The target is small nuclear ribonucleoprotein G from Ascomycota.

Target sequence: MAPAQPELKKYLDKRLFVQLNGSRQVVGVLRGYDVFLNIVLDEAFEEKDGGQKVPLGMVAIRGNSVVMLEALERIGGDDRR

Starting binder: GRKRLEVISPEDIEKAIEIAKEVVEEAKKGGFTKVRLFEYEKDGEPVFSLFAAKTKDPDIEVVEGEFVLKGSKEEREEIAKRIEEVLAENQ

Modelled complex:
Amino acid sequence: MAPAQPELKKYLDKRLFVQLNGSRQVVGVLRGYDVFLNIVLDEAFEEKDGGQKVPLGMVAIRGNSVVMLEALERIGGDDRR
Amino acid sequence: GRKRLEVISPEDIEKAIEIAKEVVEEAKKGGFTKVRLFEYEKDGEPVFSLFAAKTKDPDIEVVEGEFVLKGSKEEREEIAKRIEEVLAENQ
Repeated sequence: MAPAQPELKKYLDKRLFVQLNGSRQVVGVLRGYDVFLNIVLDEAFEEKDGGQKVPLGMVAIRGNSVVMLEALERIGGDDRR
Repeated sequence: GRKRLEVISPEDIEKAIEIAKEVVEEAKKGGFTKVRLFEYEKDGEPVFSLFAAKTKDPDIEVVEGEFVLKGSKEEREEIAKRIEEVLAENQ
């Protein structure tokens, strides 16, 4: 069975919650990715305990540090506000 | 600023090299440890971005520069190779 491609294409330009190793969490808008799941986020910030947000701007996150990705927007372009 | 967008034809590789050198210099002033080239798709077009790793958290790299290269896949790959050589020589 061929390996399944991650479905990151449908998340392009959508805000994601990204859980990293070490209990780190980043929120940002997906702008790009590669086959190793290295991802580029824009308007990114790291969420800290207590709701603190540390602005990061545009960042690349190493794929091997990503534990989980979750869309914070509906997929399919149903929210344009 | 740190995020900049340049549209560069393959014939203007010298401009891409100049941007790469500038980003490396800015990264050194900012205390970043490494700049790397990252190719990704944006709006159906390939984009090359130069990312610098912060000293404290190397898993999260800040984008320092961005440019869109036009041309065939082979032309873009050749330009990327030259940029990577510049990065290796200047870091």

All structures and binding changes described here come from computer predictions, and none from lab measurements.

Q: What happens when the starting binder takes K3A, F38W and Y40D?

A: Predicted affinity decreases. The mutant trims a loop lysine, enlarges one ring on the first strand and swaps another for an acid. Neither version docks reliably, so contacts cannot explain the drop. The starting sequence remains the working design.

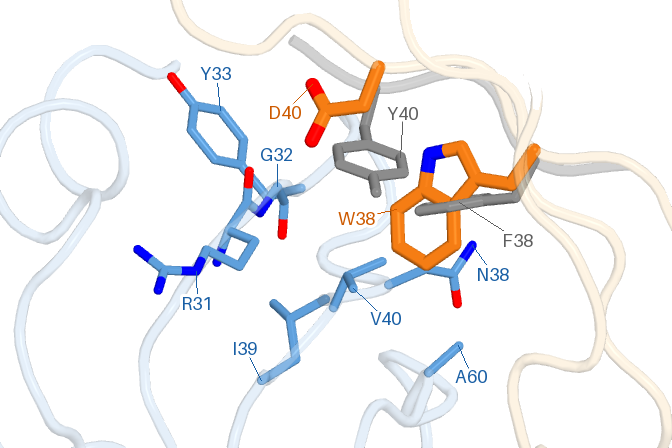
F38W and Y40D near target R31, Y33, N38 and V40, with old side chains gray, new ones orange and target residues blue. In every panel, a dashed line is a polar contact in that particular model; the text counts only contacts that most of the models share.

Q: What about A53Y on the second strand and E61G on the third?

A: This pair is predicted to strengthen binding, and both mutations are kept. The binder now settles into a definite position, with Y53 against the target's R62 and G61 forming a backbone-to-backbone hydrogen bond with the target's A60. Losing the glutamate may let the strands approach each other, though either mutation could be responsible.

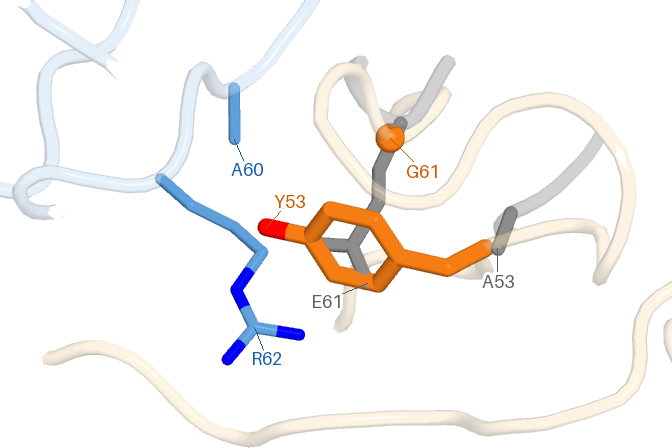
E61G and A53Y beside target A60 and R62.

Q: How does a mutant with Y40F, F51N and G61A fare?

A: Predicted affinity falls sharply, and the mutant is dropped. In the working design, Y40 rests on target R31, G32 and V40, while F51 covers target V40, V59 and A60. With a hydroxyl removed, a ring replaced by an amide and a methyl added at the backbone pairing, the binder has no dependable placement. The three effects cannot be separated.

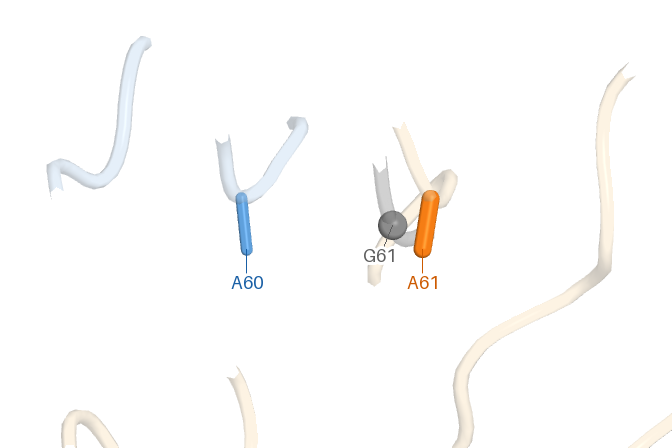
G61A next to target A60.

Q: What do F51Y and I60L do together?

A: Predicted binding is about the same, so the working design stands. Binder position 60 trades target L20 for R24, V26, L56 and I61, keeping V59. Meanwhile, Y51 retains only target A60, and binder D59 loses its backbone bond to target R62. The gains and losses may cancel.

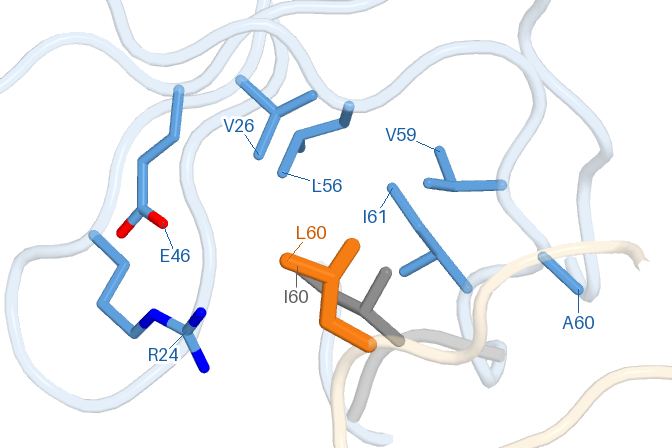
I60L among target R24, V26, L56, V59 and I61.

Q: And if Y53M is paired with G61A?

A: Predicted affinity hardly moves, and neither mutation is adopted. Methionine gives up the tyrosine's contact with target R62, and binder F51 slips off target V59, but A61 keeps the backbone bond to target A60. A methyl group seems tolerable here, and the ring at 53 does not look essential.

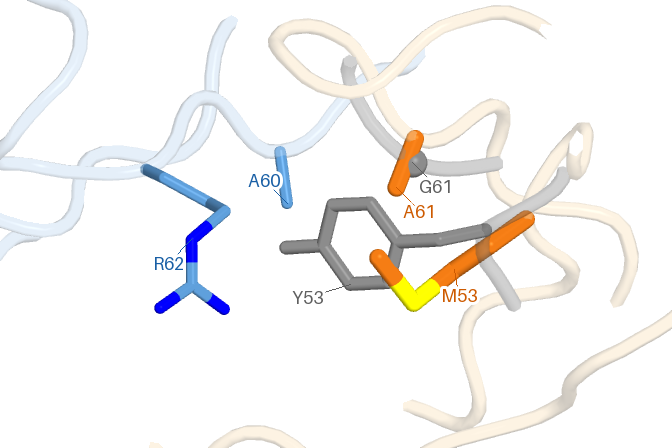
G61A and Y53M with target A60 and R62.

Q: What does R36I do on its own?

A: It is predicted to stabilize the complex and joins the working design. The old arginine, on the binder's first strand, sits close to the target's positively charged R62. Isoleucine makes no lasting target contact, so the benefit plausibly comes from easing charge repulsion.

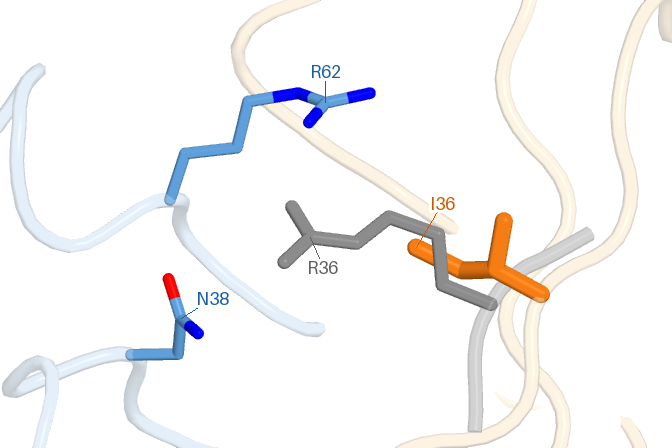
R36I near target N38 and R62.

Q: What comes of G1S, R2M and F38M?

A: Predicted affinity increases, and all three carry forward. The first two positions stay clear of the target. Where F38 touches only target N38, M38 also reaches D34 and V40, perhaps because a flexible chain follows the surface better than a rigid ring. Binder E41 and Y53 gain hydrogen bonds to the backbones of target R31 and A60, respectively, and binder I60 picks up target L56. F38M is the likeliest contributor, though it is not tested alone.

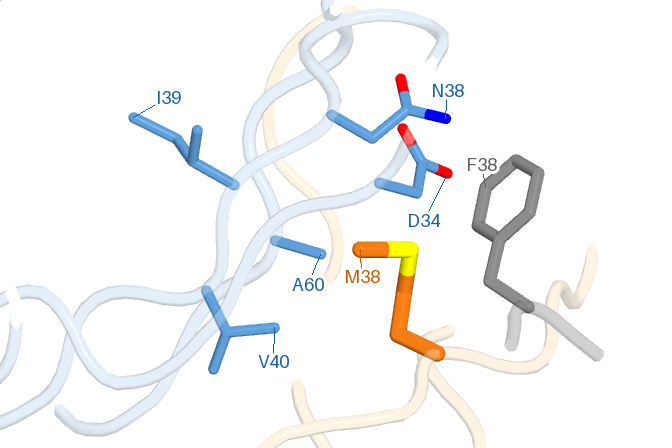
F38M with target D34, N38, I39 and V40.

Q: How does the binder respond to F51A and I60E?

A: The pair is predicted to weaken binding severely and is discarded. Beforehand, F51 lies on target V40, M58, V59 and A60, and I60 nestles among target L20, L56, V59 and I61. Afterwards, no convincing complex forms. Burying a carboxylate in that greasy patch is probably costly, and the lost ring may add to the damage.

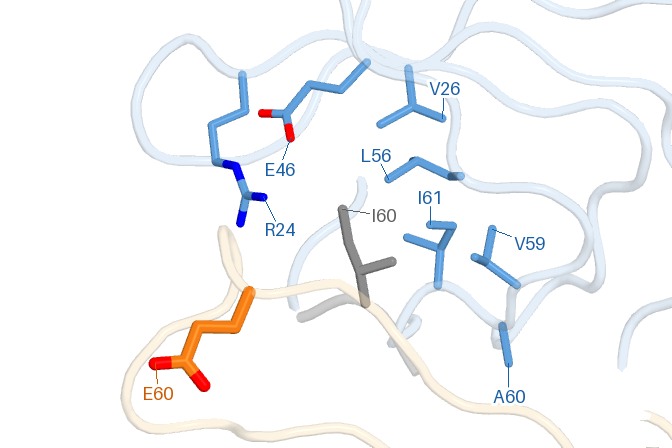
I60E, overlaid on the working design's pose, near target V26, L56, V59 and I61.

Q: What is the effect of F32Y, E66N and N90E?

A: They are predicted to strengthen binding, so the working design takes all three. These positions, in a loop, the third strand and the second helix, have no stable target contact before or after. Elsewhere, binder I36 meets target N38, and binder K42 forms a salt bridge with target D42. How the mutations bring this about is unclear.

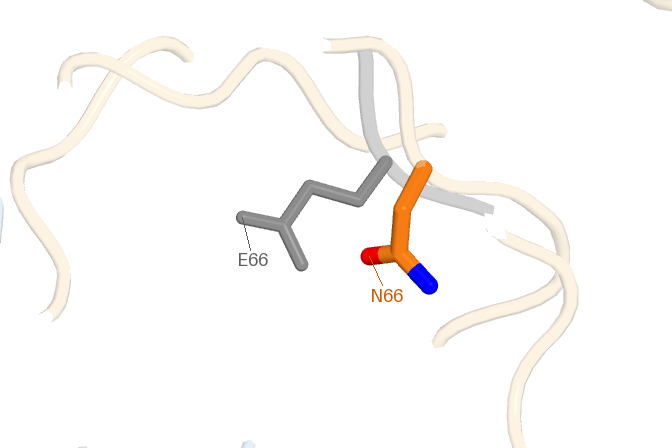
E66N, with no target residue close enough to draw.

Q: Where do S1R, E41R and G61E lead?

A: To a large decrease in predicted affinity, and none is kept. Position 1 stays free, and positions 41 and 61 hold their backbone bonds to target R31 and A60. However, the binder loses I36's packing on target N38, K42's salt bridge to target D42 and Y53's hydrogen bond to target A60. The new charged side chains at the backbone pairings may shift the fit.

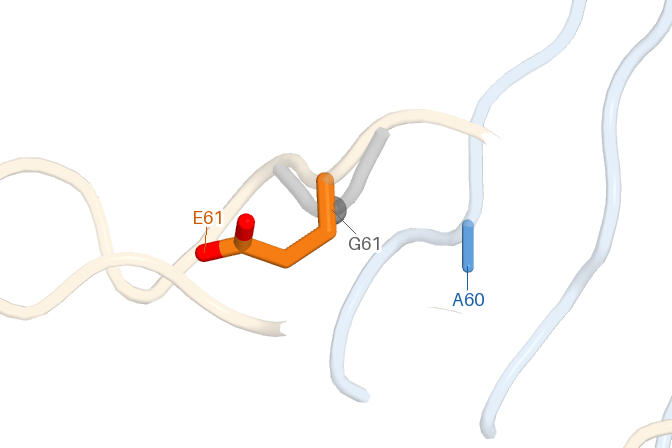
G61E beside target A60.

Q: How about K42Y with E64A?

A: The complex is predicted to become more stable, and this mutant is the new working design. Position 42, on the first strand, exchanges its salt bridge with target D42 for packing against target M58, while position 64 stays off the interface. An exposed salt bridge competes with water, so a ring against methionine may be worth more, although E64A could contribute.

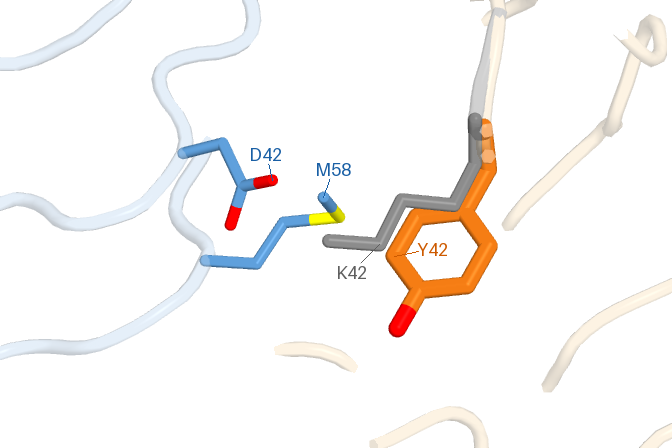
K42Y with target D42 and M58.

Q: What happens with K34E, F51W and P58E?

A: They are predicted to destabilize the complex markedly and are left behind. E34 turns a like-charge encounter with target R62 into a salt bridge, and E58 gains a backbone hydrogen bond to that arginine. But W51 loses target M58, and binder M38 loses target Y33, D34 and I39, despite some new packing by binder Y40 and Y42. The bulky tryptophan may be disturbing the neighbouring strand.

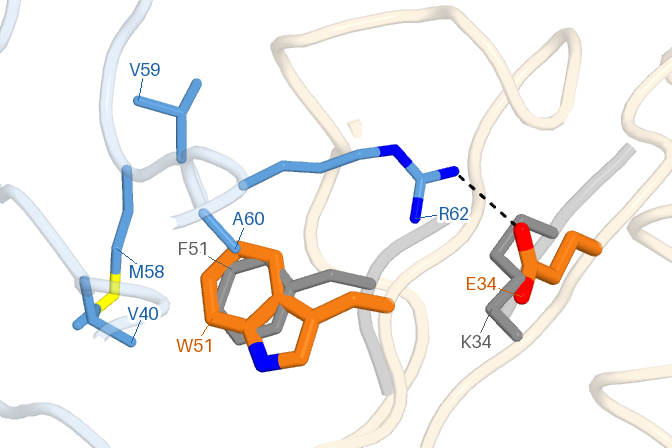
F51W and K34E near target V40, M58, V59, A60 and R62.

Q: What does the single mutation I36E do?

A: Predicted affinity is essentially unchanged, so isoleucine stays. Glutamate swaps packing on target N38 for a salt bridge with target R62. Among other shifts, binder V63 gains a backbone bond to target M58, while binder E41 loses its own to target R31. An opposite charge here brings no evident net benefit.

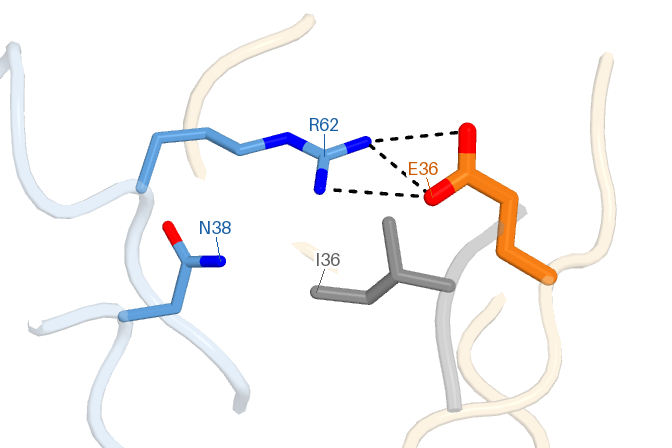
I36E with target N38 and R62.

Q: How do E39V, Y40F and G61A turn out?

A: This set is predicted to weaken binding and is not retained. Position 39 only grazes the target either way, F40 trades target M58 for G32, and A61 keeps its backbone bond. Binder E41 loses its bond to target R31, and binder Y53 lets go of target A60. Those losses may explain the decline, but no single mutation can be blamed.

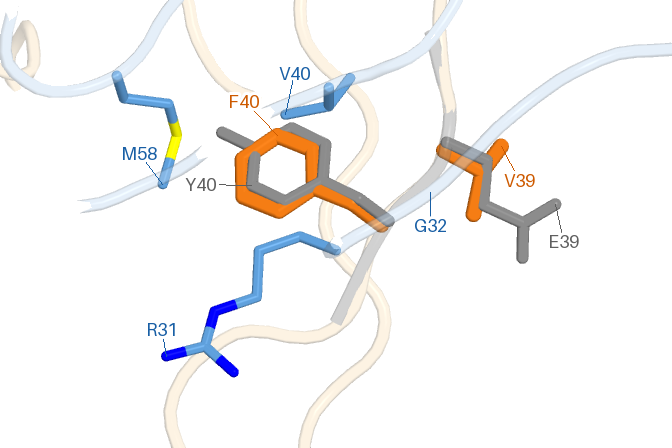
Y40F and E39V near target R31, G32, V40 and M58.

Q: What if Y40F comes with D57M and V62T instead?

A: Predicted affinity decreases, leaving the working design as it is. F40 keeps the tyrosine's packing partners, and T62 merely brushes target M58 and V59. The clearest change is at target R24, which loses both its salt bridge to the binder's loop residue D57 and its contact with binder I60. That suggests the acid is useful, though the missing hydroxyl at 40 may also matter.

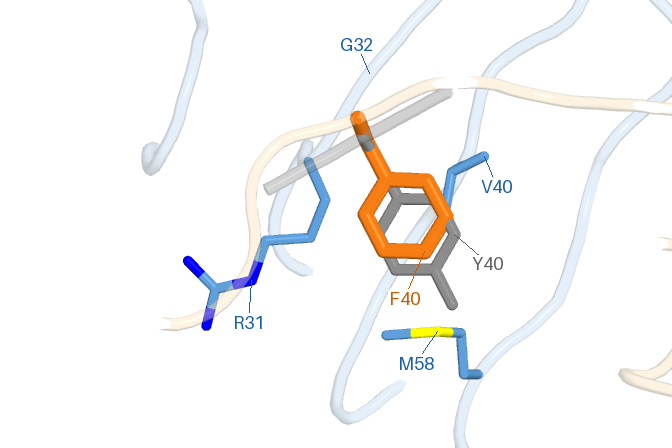
Y40F with target R31, G32, V40 and M58.

Q: What follows from M38I, D59T and G61V?

A: A steep fall in predicted affinity, so the mutant is set aside. In the working design, M38 spans target Y33, D34, N38, I39 and V40. Binder D59 forms a salt bridge with target R24 and hydrogen bonds to target S65 and the R62 backbone, while binder G61 pairs with target A60. The mutant has no reliable binding mode. All three replacements branch near the backbone and could crowd these contacts, and threonine also removes a charge.

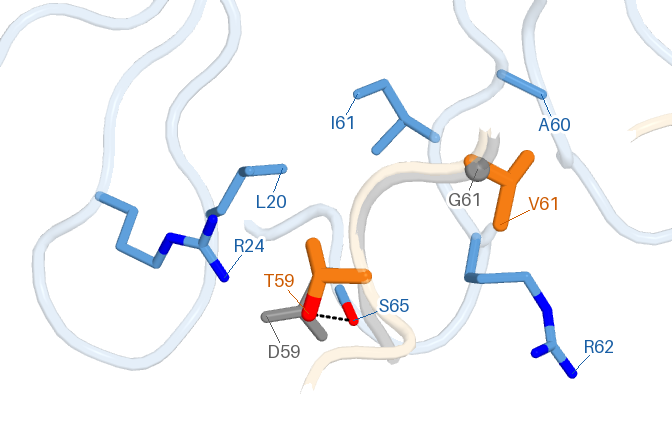
D59T and G61V near target R24, A60, R62 and S65.

Q: What do E6P, I36R and F51N do?

A: Together they are predicted to strengthen binding, and all are kept. P6 makes no persistent target contact, R36 packs against target R62 despite their like charges, and N51 touches only target A60. Elsewhere, binder M2 reaches target R31, binder Y40 trades target M58 for G32, and binder Y42 hydrogen-bonds to target D13. Binder K34 no longer sits near target R62, and binder E41 loses its backbone bond. This rearrangement may outweigh the lost ring and restored charge, but the contacts give no clear explanation.

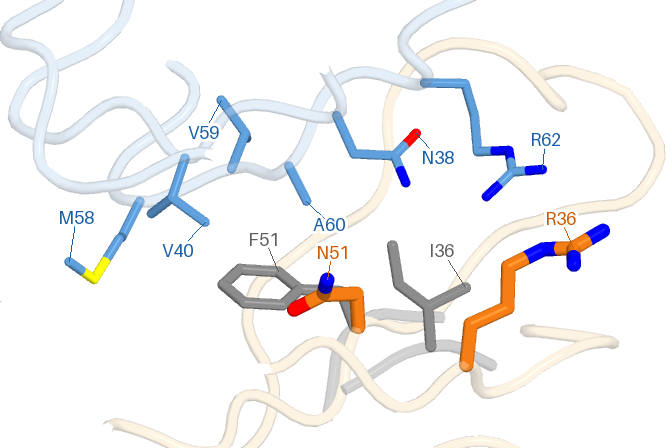
F51N and I36R with target N38, V40, M58, A60 and R62.

That mutant is the best design overall, with a confidently modelled interface and far stronger predicted binding than the start.

Final binder: SMKRLPVISPEDIEKAIEIAKEVVEEAKKGGYTKVRLMEYEYDGEPVFSLNAYKTKDPDIGVVAGNFVLKGSKEEREEIAKRIEEVLAEEQ

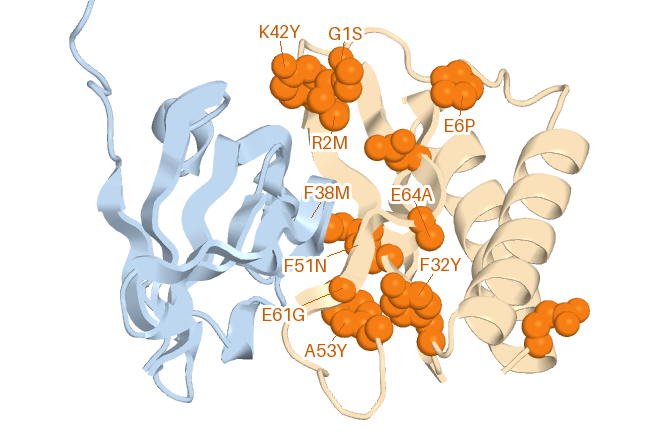
The final complex, with the target pale blue, the binder pale orange and side chains that differ from the start as orange spheres.

For this target, the predictions favor a binder strand that pairs with the target's backbone: binder D59, G61 and V63 bond to target R62, A60 and M58. Position 61 is best kept small, as glycine or possibly alanine. Position 60 suits an aliphatic side chain facing the hydrophobic patch around target V59, and aspartates at 57 and 59 complement target R24.

On the binder's first strand, they favor flexible methionine at 38 across target Y33, D34 and N38 to V40, tyrosine at 40 over target R31, G32 and V40, and tyrosine at 42 beside target D13 and R31. Binder Y53 rests on target R62 but appears replaceable, and position 36 accepts varied chemistry. Position 51 depends on context, with asparagine appearing in both a large predicted loss and the best design.

The predictions argue against an acid at binder position 60, glutamate or valine at 61, tryptophan at 51, and replacing Y40 or the loop aspartates, although each warning comes from mutants with several changes. They also give little reason to chase salt bridges to target R62 at the expense of packing.